# Reshaping a minibinder against a bacterial DUF86 protein

The target is a bacterial DUF86 domain-containing protein: MSKTDKVRLRHILDAANQAIAFTQGRNRADLDTDTMLALAVVRLIEILGEAAKNVSQGTKDSIPDIPWRQIAGTRDRLSHAYFDVNLDII

The starting design is a 90-residue minibinder: VNLFDLLSSSDGGIFSERQYFILEEAVNLAIRLLQKYLPIVQKEKKEEEEEGEDEDEVEEDEDLTRRIKVGIKALRRLVDILSGRRRRRQ

In silico complex, binder last:
């Protein structure tokens, strides 16, 4: 991995660790009501989707058991489910 | 209605059951991704140690290895929360 890629990975992990720290000692009910906790989880999903999108085809070929397309599409799937609820209300 | 309004004002919970399923699936995929990156970073650290590289580079890769391991453990806890599991509280 290049020096720049390591720095980027470290920043992604720092953001993910912050989101995970908010979940410490929490349960599903907390996730339903605490907007900061919910946004931290969504942010984690965004970071992971971007990581999967930035991976070269050569790297994807070297780790073929990772569902790269599914990981990259997770943010869109979450947004789609959100819009489905929104459309039903309107 | 924008995403922030729904995340902030929902009395029925921030995420639907479909969104919880998507989140749990995404976090499990994130765990797999980190598990695949861990040996890559460990290999680079080992090569740096064998080549007598700068202590700063070896320490940076060791820190990244530690953060990945911590991240995997924390993401597993997040899966428990998303699945609705509760830890014993007596």
């Amino acid at each position: 991995m290049s020096k720049t890629d390591k720095v980027r990975l470290r920043h992604i992990l720092d953001a993910a660790n912050q989101a995970i720290a908010f979940t410490q000692g929490r349960n599903r009910a907390d996730l339903d009501t605490d907007t900061m906790l919910a946004l931290a989880v969504v942010r984690l999903i965004e970071i992971l989707g971007e990581a999967a999108k930035n991976v070269s085809q050569g790297t994807k070929d070297s780790i073929p058991d990772i569902p790269w397309r599914q990981i990259a599409g997770t943010r869109d799937r979450l947004s789609h489910a959100y819009f489905d609820v929104n459309l039903d209300i309107i | 209605v924008n995403l922030f309004d729904l995340l902030s004002s929902s009395d029925g919970g921030i995420f639907s059951e479909r969104q919880y399923f998507i989140l749990e699936e995404a976090v499990n995929l994130a765990i797999r991704l980190l598990q695949k990156y861990l040996p890559i970073v460990q290999k680079e650290k080992k090569e740096e140690e064998e080549e007598g590289e700068d202590e700063d580079e070896v320490e940076e890769d060791e820190d990244l290895t530690r953060r990945i391991k911590v991240g995997i453990k924390a993401l597993r806890r997040l899966v428990d929360i998303l699945s609705g599991r509760r830890r014993r509280r007596q």

The binder's second helix runs along a largely nonpolar face of the target, including target Ile45, Leu48 and Leu78. Its third helix lies alongside, reaching from target Lys6 to Arg28, while its first helix and the following loop sit near target Asp32, Leu39 and Tyr82.

All structures and effects on binding here are computed judgments of a modelled interface, not measurements. Each candidate carries replacements in the binder and is compared with the parent sequence, the best design so far.

## The rim of the interface

Introducing E25T, K36I and E44W is predicted to leave affinity about the same, so the parent sequence stays. Binder Glu25 had a hydrogen bond to target Gln70 and a salt bridge to Arg77; threonine makes neither. Binder Ile36 still touches target Ile63 and Ile66 but cannot pair with Asp65, and binder Trp44 trades a salt bridge to target Lys6 for packing against Ser2, Asp5 and Lys6. New packing may offset the lost polar contacts.

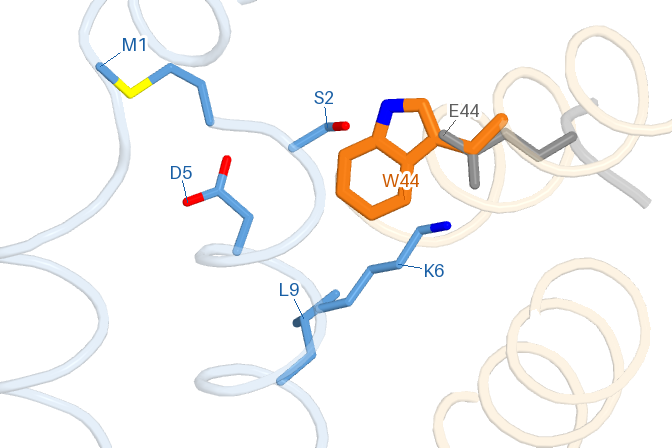
E44W beside target Met1, Ser2, Asp5 and Lys6, with the old side chain gray, the new one orange and target residues blue. Only one of the repeated predictions is pictured each time, with dashes for its possible hydrogen bonds; some don't hold up in repeat predictions, and the text doesn't count them.

The binder bearing L3D, Y20F and L82R falls far short of the parent sequence in the prediction, with no reliable placement on the target. Phenylalanine lacks the hydroxyl with which binder Tyr20 could bond to target Asp32. Binder Leu82 had a backbone hydrogen bond to target Arg28, where another arginine might be repelled. Binder Leu3 had no stable contact, and no single culprit can be identified.

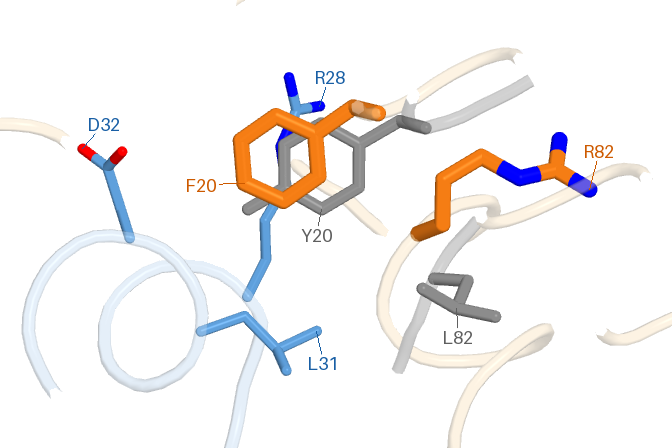
Y20F and L82R with target Arg28, Leu31 and Asp32.

Together, L3W, L64Y and A74F are predicted to be neutral for binding and are not kept. Binder Trp3 finds new packing against target Val42, Arg75, Leu78 and Ser79, and binder Phe74 touches target Ile20 as alanine did. However, binder Tyr64 loses leucine's contact with target Leu9, and salt bridges to target Lys6 and Arg10 disappear. Gains and losses may cancel.

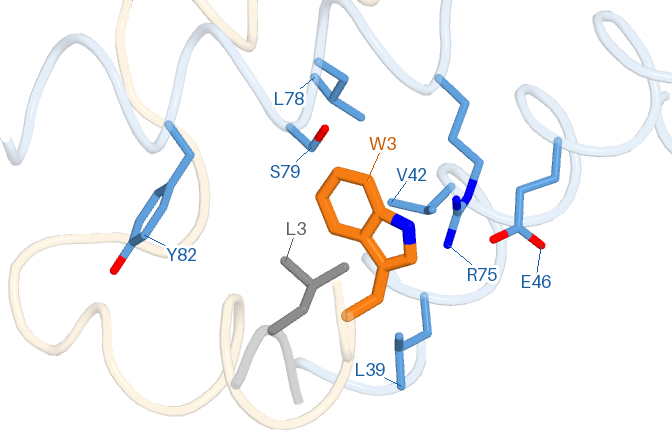
L3W among target Val42, Arg75, Leu78 and Ser79.

## The second and third helices

The next candidate combines L33S and L78I, and the predicted outcome is a decline in binding. Binder Leu33 lay against target Trp68, whereas the small, polar serine touches Ile66 instead, plausibly leaving the aromatic ring less well covered. Binder position 78 moves from grazing target Thr23, Val41 and Leu44 to contacting Ile20. The parent sequence stays.

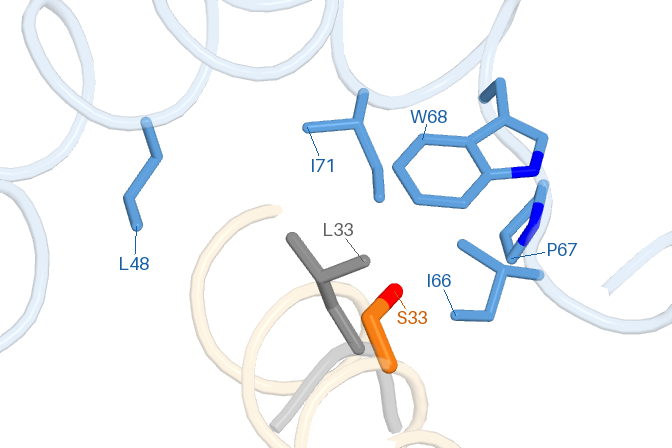
L33S near target Ile66, Pro67 and Trp68.

With L29N and I81L, predicted binding is greatly enhanced, and this candidate becomes the parent sequence. Binder Asn29 keeps contact with target Pro67 and Ile71 but no longer packs against Gln70; binder Leu81 keeps target Thr23 and Asn27 but leaves Arg26. These contacts do not explain the gain. Leucine generally suits a helix better than isoleucine, and asparagine may suit a partly exposed edge, but neither replacement is tested alone.

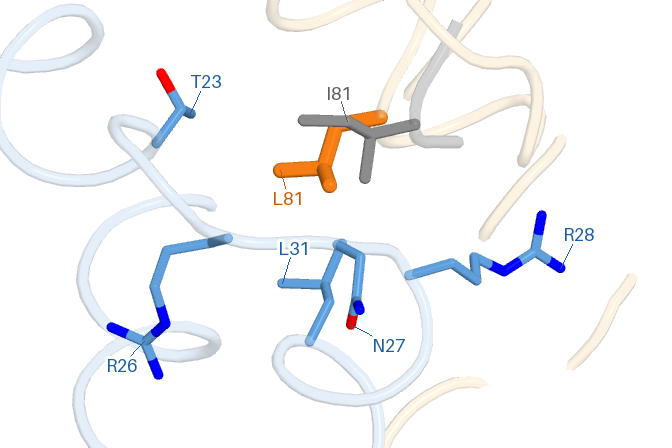
I81L beside target Thr23, Arg26 and Asn27.

The L64G and L82S variant should bind far less tightly than the parent sequence, and the model cannot place it with confidence. Glycine removes the side chain that binder Leu64 rested on target Lys6, Leu9 and Arg10, and it tends to destabilize helices. Binder Leu82, beside target Arg28, has now been replaced in both candidates that lack a reliable placement, though always alongside other changes.

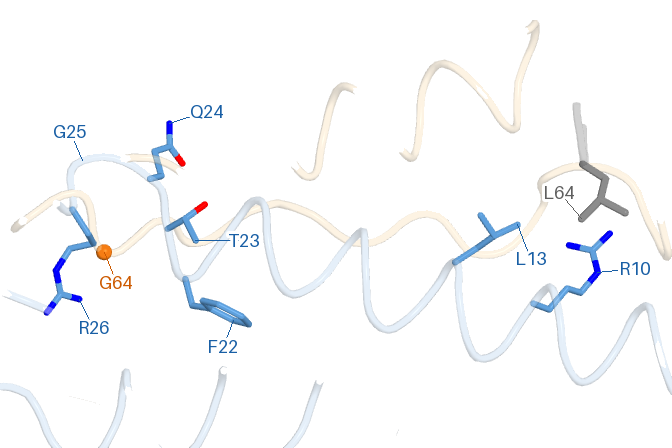
L64G, with the variant laid onto the earlier design's pose, shown with target Arg10, Leu13, Phe22 and Thr23.

## The loop and the length of the second helix

Introducing I14L and E44G lowers the predicted affinity. In the binder's loop, Leu14 reproduces isoleucine's backbone hydrogen bond to target Asp32 and its packing on Asp32, Thr33, Thr35 and Ala38. Binder Gly44, by contrast, gives up glutamate's contacts with target Met1 and Lys6. Since tryptophan was tolerated here in an earlier combination, the cost may lie in losing the side chain more than the charge.

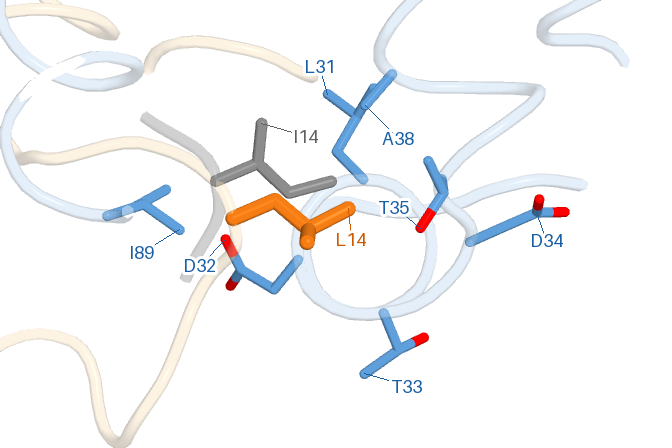
I14L with target Asp32, Thr33, Thr35 and Ala38.

The binder bearing I22L and I40F is predicted to underperform the parent sequence by a wide margin. Binder Ile22 packed against target Arg77 and Leu78, which leucine only brushes. Binder Phe40 keeps target Ile63 but loses Met1, and the hydrogen bond from binder Glu25 to target Gln70 also goes. Both positions stay nonpolar, which suggests that side-chain shape matters at one or both.

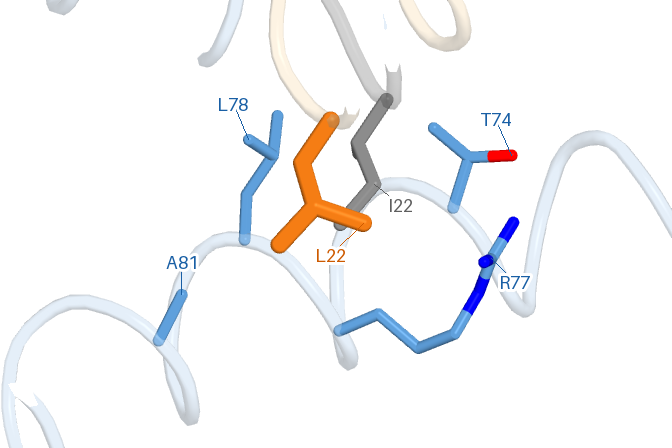
I22L near target Arg77, Leu78 and Ala81.

The combination of E25R, A26W and R67V is computed to be strongly unfavorable for binding and yields no dependable bound structure. Binder Ala26 sat against target Thr74, probably with little room for tryptophan. Binder Arg25 would face target Arg77 with a like charge, and binder Val67 cannot form arginine's salt bridge to target Asp14. Any of these could contribute.

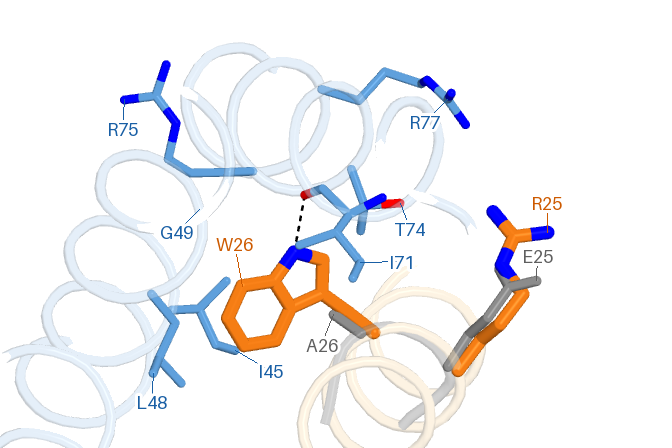
A26W and E25R with target Ile45, Ile71, Thr74 and Arg77.

Another candidate carries I14T, Q19L and I40V; the predicted outcome is weaker binding, so the parent sequence stays. Binder Thr14 adds hydrogen bonding to the target backbone at Leu31 and Asp32 but sheds isoleucine's packing on Thr33, Thr35 and Ala38. Binder Leu19 loses glutamine's contacts with target Leu78, Ala81 and Tyr82, and the shorter binder Val40 reaches target Met1 but not Ile63. The added hydrogen bonding apparently cannot make up for these losses.

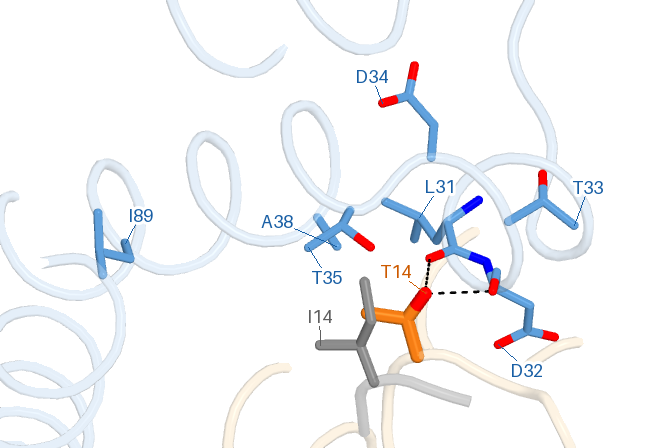
I14T beside target Leu31, Asp32, Thr33 and Ala38.

With G13Q, A30I and Y37F, predicted binding is enhanced, and all three replacements pass into a new parent sequence. Binder Phe37 keeps tyrosine's contacts with target Met1, Leu9 and Thr59 and adds Val55 and Ile63; a ring without a hydroxyl may settle better among these mostly nonpolar neighbors. Binder Ile30 offers target Leu48 more nonpolar surface than alanine did, while binder Gln13, like glycine, scarcely meets target Asp32. Elsewhere, binder Val27 gains contact with target Ile45, and binder Asn29 bonds to target Gln70. The credit cannot be divided among the replacements.

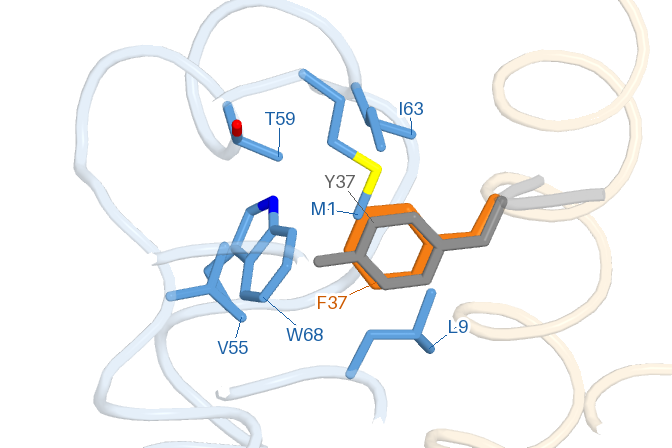
Y37F among target Met1, Leu9, Val55, Thr59 and Ile63.

## Around target Val41 and the helix ends

The S10P, E25Q and L78F variant should bind less tightly than the parent sequence. Binder position 10 has no lasting contact before or after. Binder Gln25 keeps only a hydrogen bond to target Arg77, in place of glutamate's salt bridge and its bond to Gln70. Binder Phe78 adds target Ala19 to leucine's contacts with Thr23 and Val41, but the second helix loses contacts with target Ile45, Val55 and Gln70.

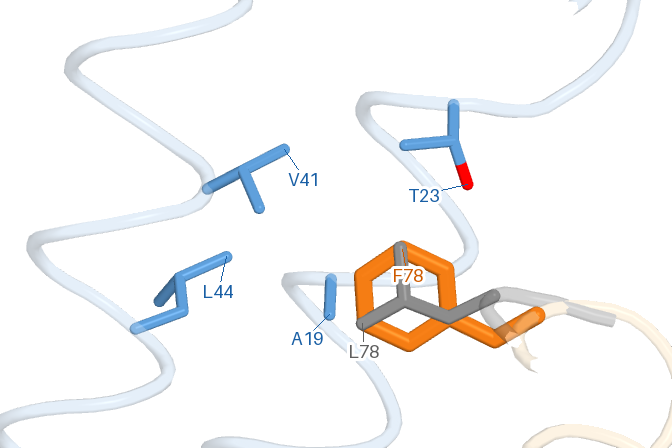
L78F with target Ala19, Thr23, Val41 and Leu44.

Introducing K36R, L78F and R88K also lowers the predicted affinity. Binder Arg36 keeps lysine's packing on target Ile63 and Ile66 and its salt bridge to Asp65, and binder position 88 makes no stable contact either way. Binder Phe78 again reaches target Ala19, and the same second-helix contacts disappear, hinting that the larger ring disturbs how the helices sit.

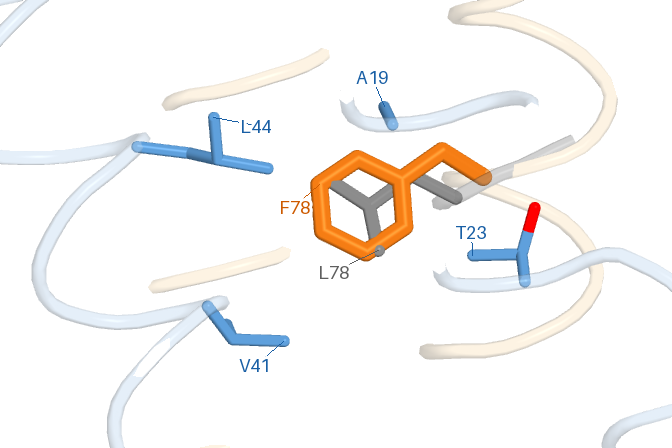
L78F beside target Ala19, Thr23 and Val41.

The binder bearing L23M and R32L is predicted to perform like the parent sequence, which stays. Binder Met23 keeps leucine's contact with target Ile45 but loses Leu78, while binder position 32 only skims target Pro67 with either side chain. Small gains and losses elsewhere appear to balance.

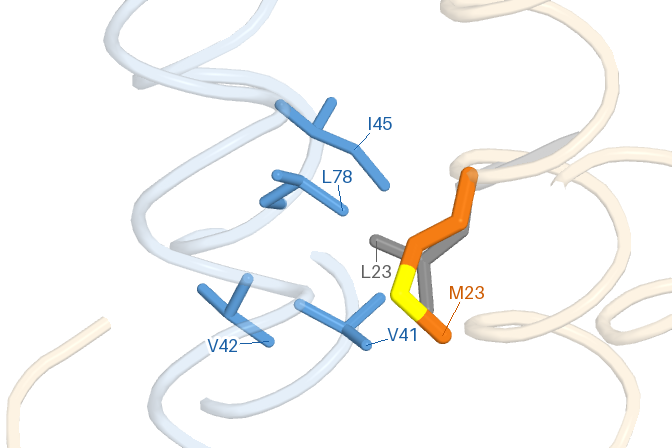
L23M near target Val41, Ile45 and Leu78.

On their own, K36R and R88K are predicted to be neutral for binding and are not kept. Binder Arg36 preserves the contacts with target Ile63, Asp65 and Ile66, and binder Lys88 remains unengaged. This points to L78F as the cause of the decline when it accompanied this pair, even though the ring touched more of the target.

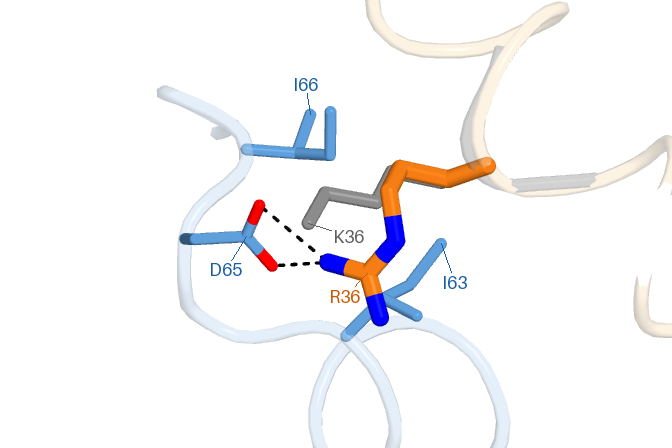
K36R with target Ile63, Asp65 and Ile66.

The binder next receives L6I, D80P and L81P, and the predicted outcome is a steep decline in binding. Its position on the target shifts. Binder Ile6 now packs against target Ser79, Tyr82 and Phe83, where leucine made only glancing contact. But binder Pro80 merely grazes target Arg28, binder Pro81 loses leucine's contacts with target Asn27 and Leu31, and the loop's backbone bond to target Asp32 breaks. Consecutive prolines probably disrupt the third helix.

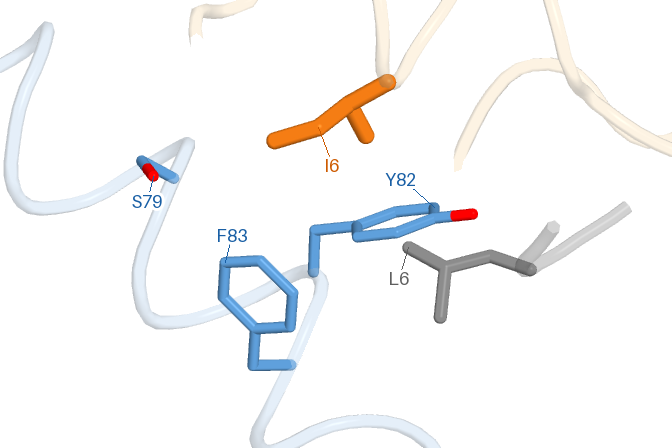
L6I, with the old binder laid onto the new pose, beside target Ser79, Tyr82 and Phe83.

## The complete interface

The best design carries G13Q, L29N, A30I, Y37F and I81L. It has a confidently modelled interface and is predicted to bind far better than the starting design.

Its sequence is: VNLFDLLSSSDGQIFSERQYFILEEAVNNIIRLLQKFLPIVQKEKKEEEEEGEDEDEVEEDEDLTRRIKVGIKALRRLVDLLSGRRRRRQ

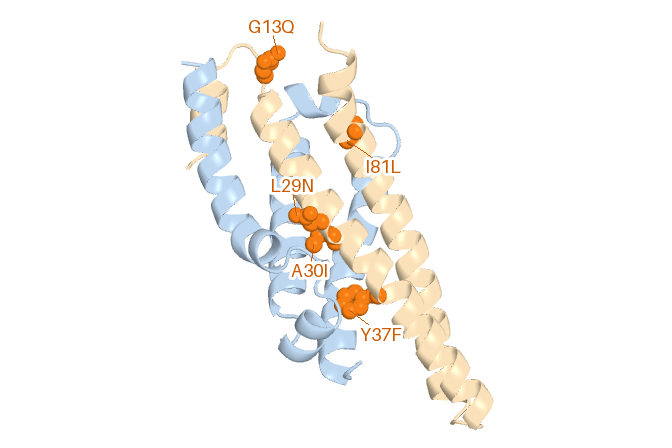
The whole final complex, with the target pale blue, the binder pale orange and the side chains that differ from the start as orange spheres.

The predictions favor a well-fitted nonpolar core, although most evidence comes from grouped replacements. That core places binder Ile22 against target Arg77, Ile30 against Leu48, Leu33 against Trp68, and Phe37 among Leu9, Val55 and Ile63. On the binder's third helix, they favor a substantial side chain at 64 and leucine at 78, 81 and 82, with Leu81 resting on target Asn27 and Leu31.

Around this core, the favored design anchors binder Ile14 and Tyr20 at target Asp32 and pairs binder Asn29 with target Gln70. Salt bridges to target Lys6, Arg10, Asp14, Asp65 and Arg77 line the edges, though some can be traded for packing without predicted loss.

The clearest thing to avoid is phenylalanine at binder position 78. More tentatively, the predictions disfavor a bulky side chain at 26, reshaping Ile22 or Ile40, stripping 33, 44 or 64 down to serine or glycine, and placing prolines in the third helix.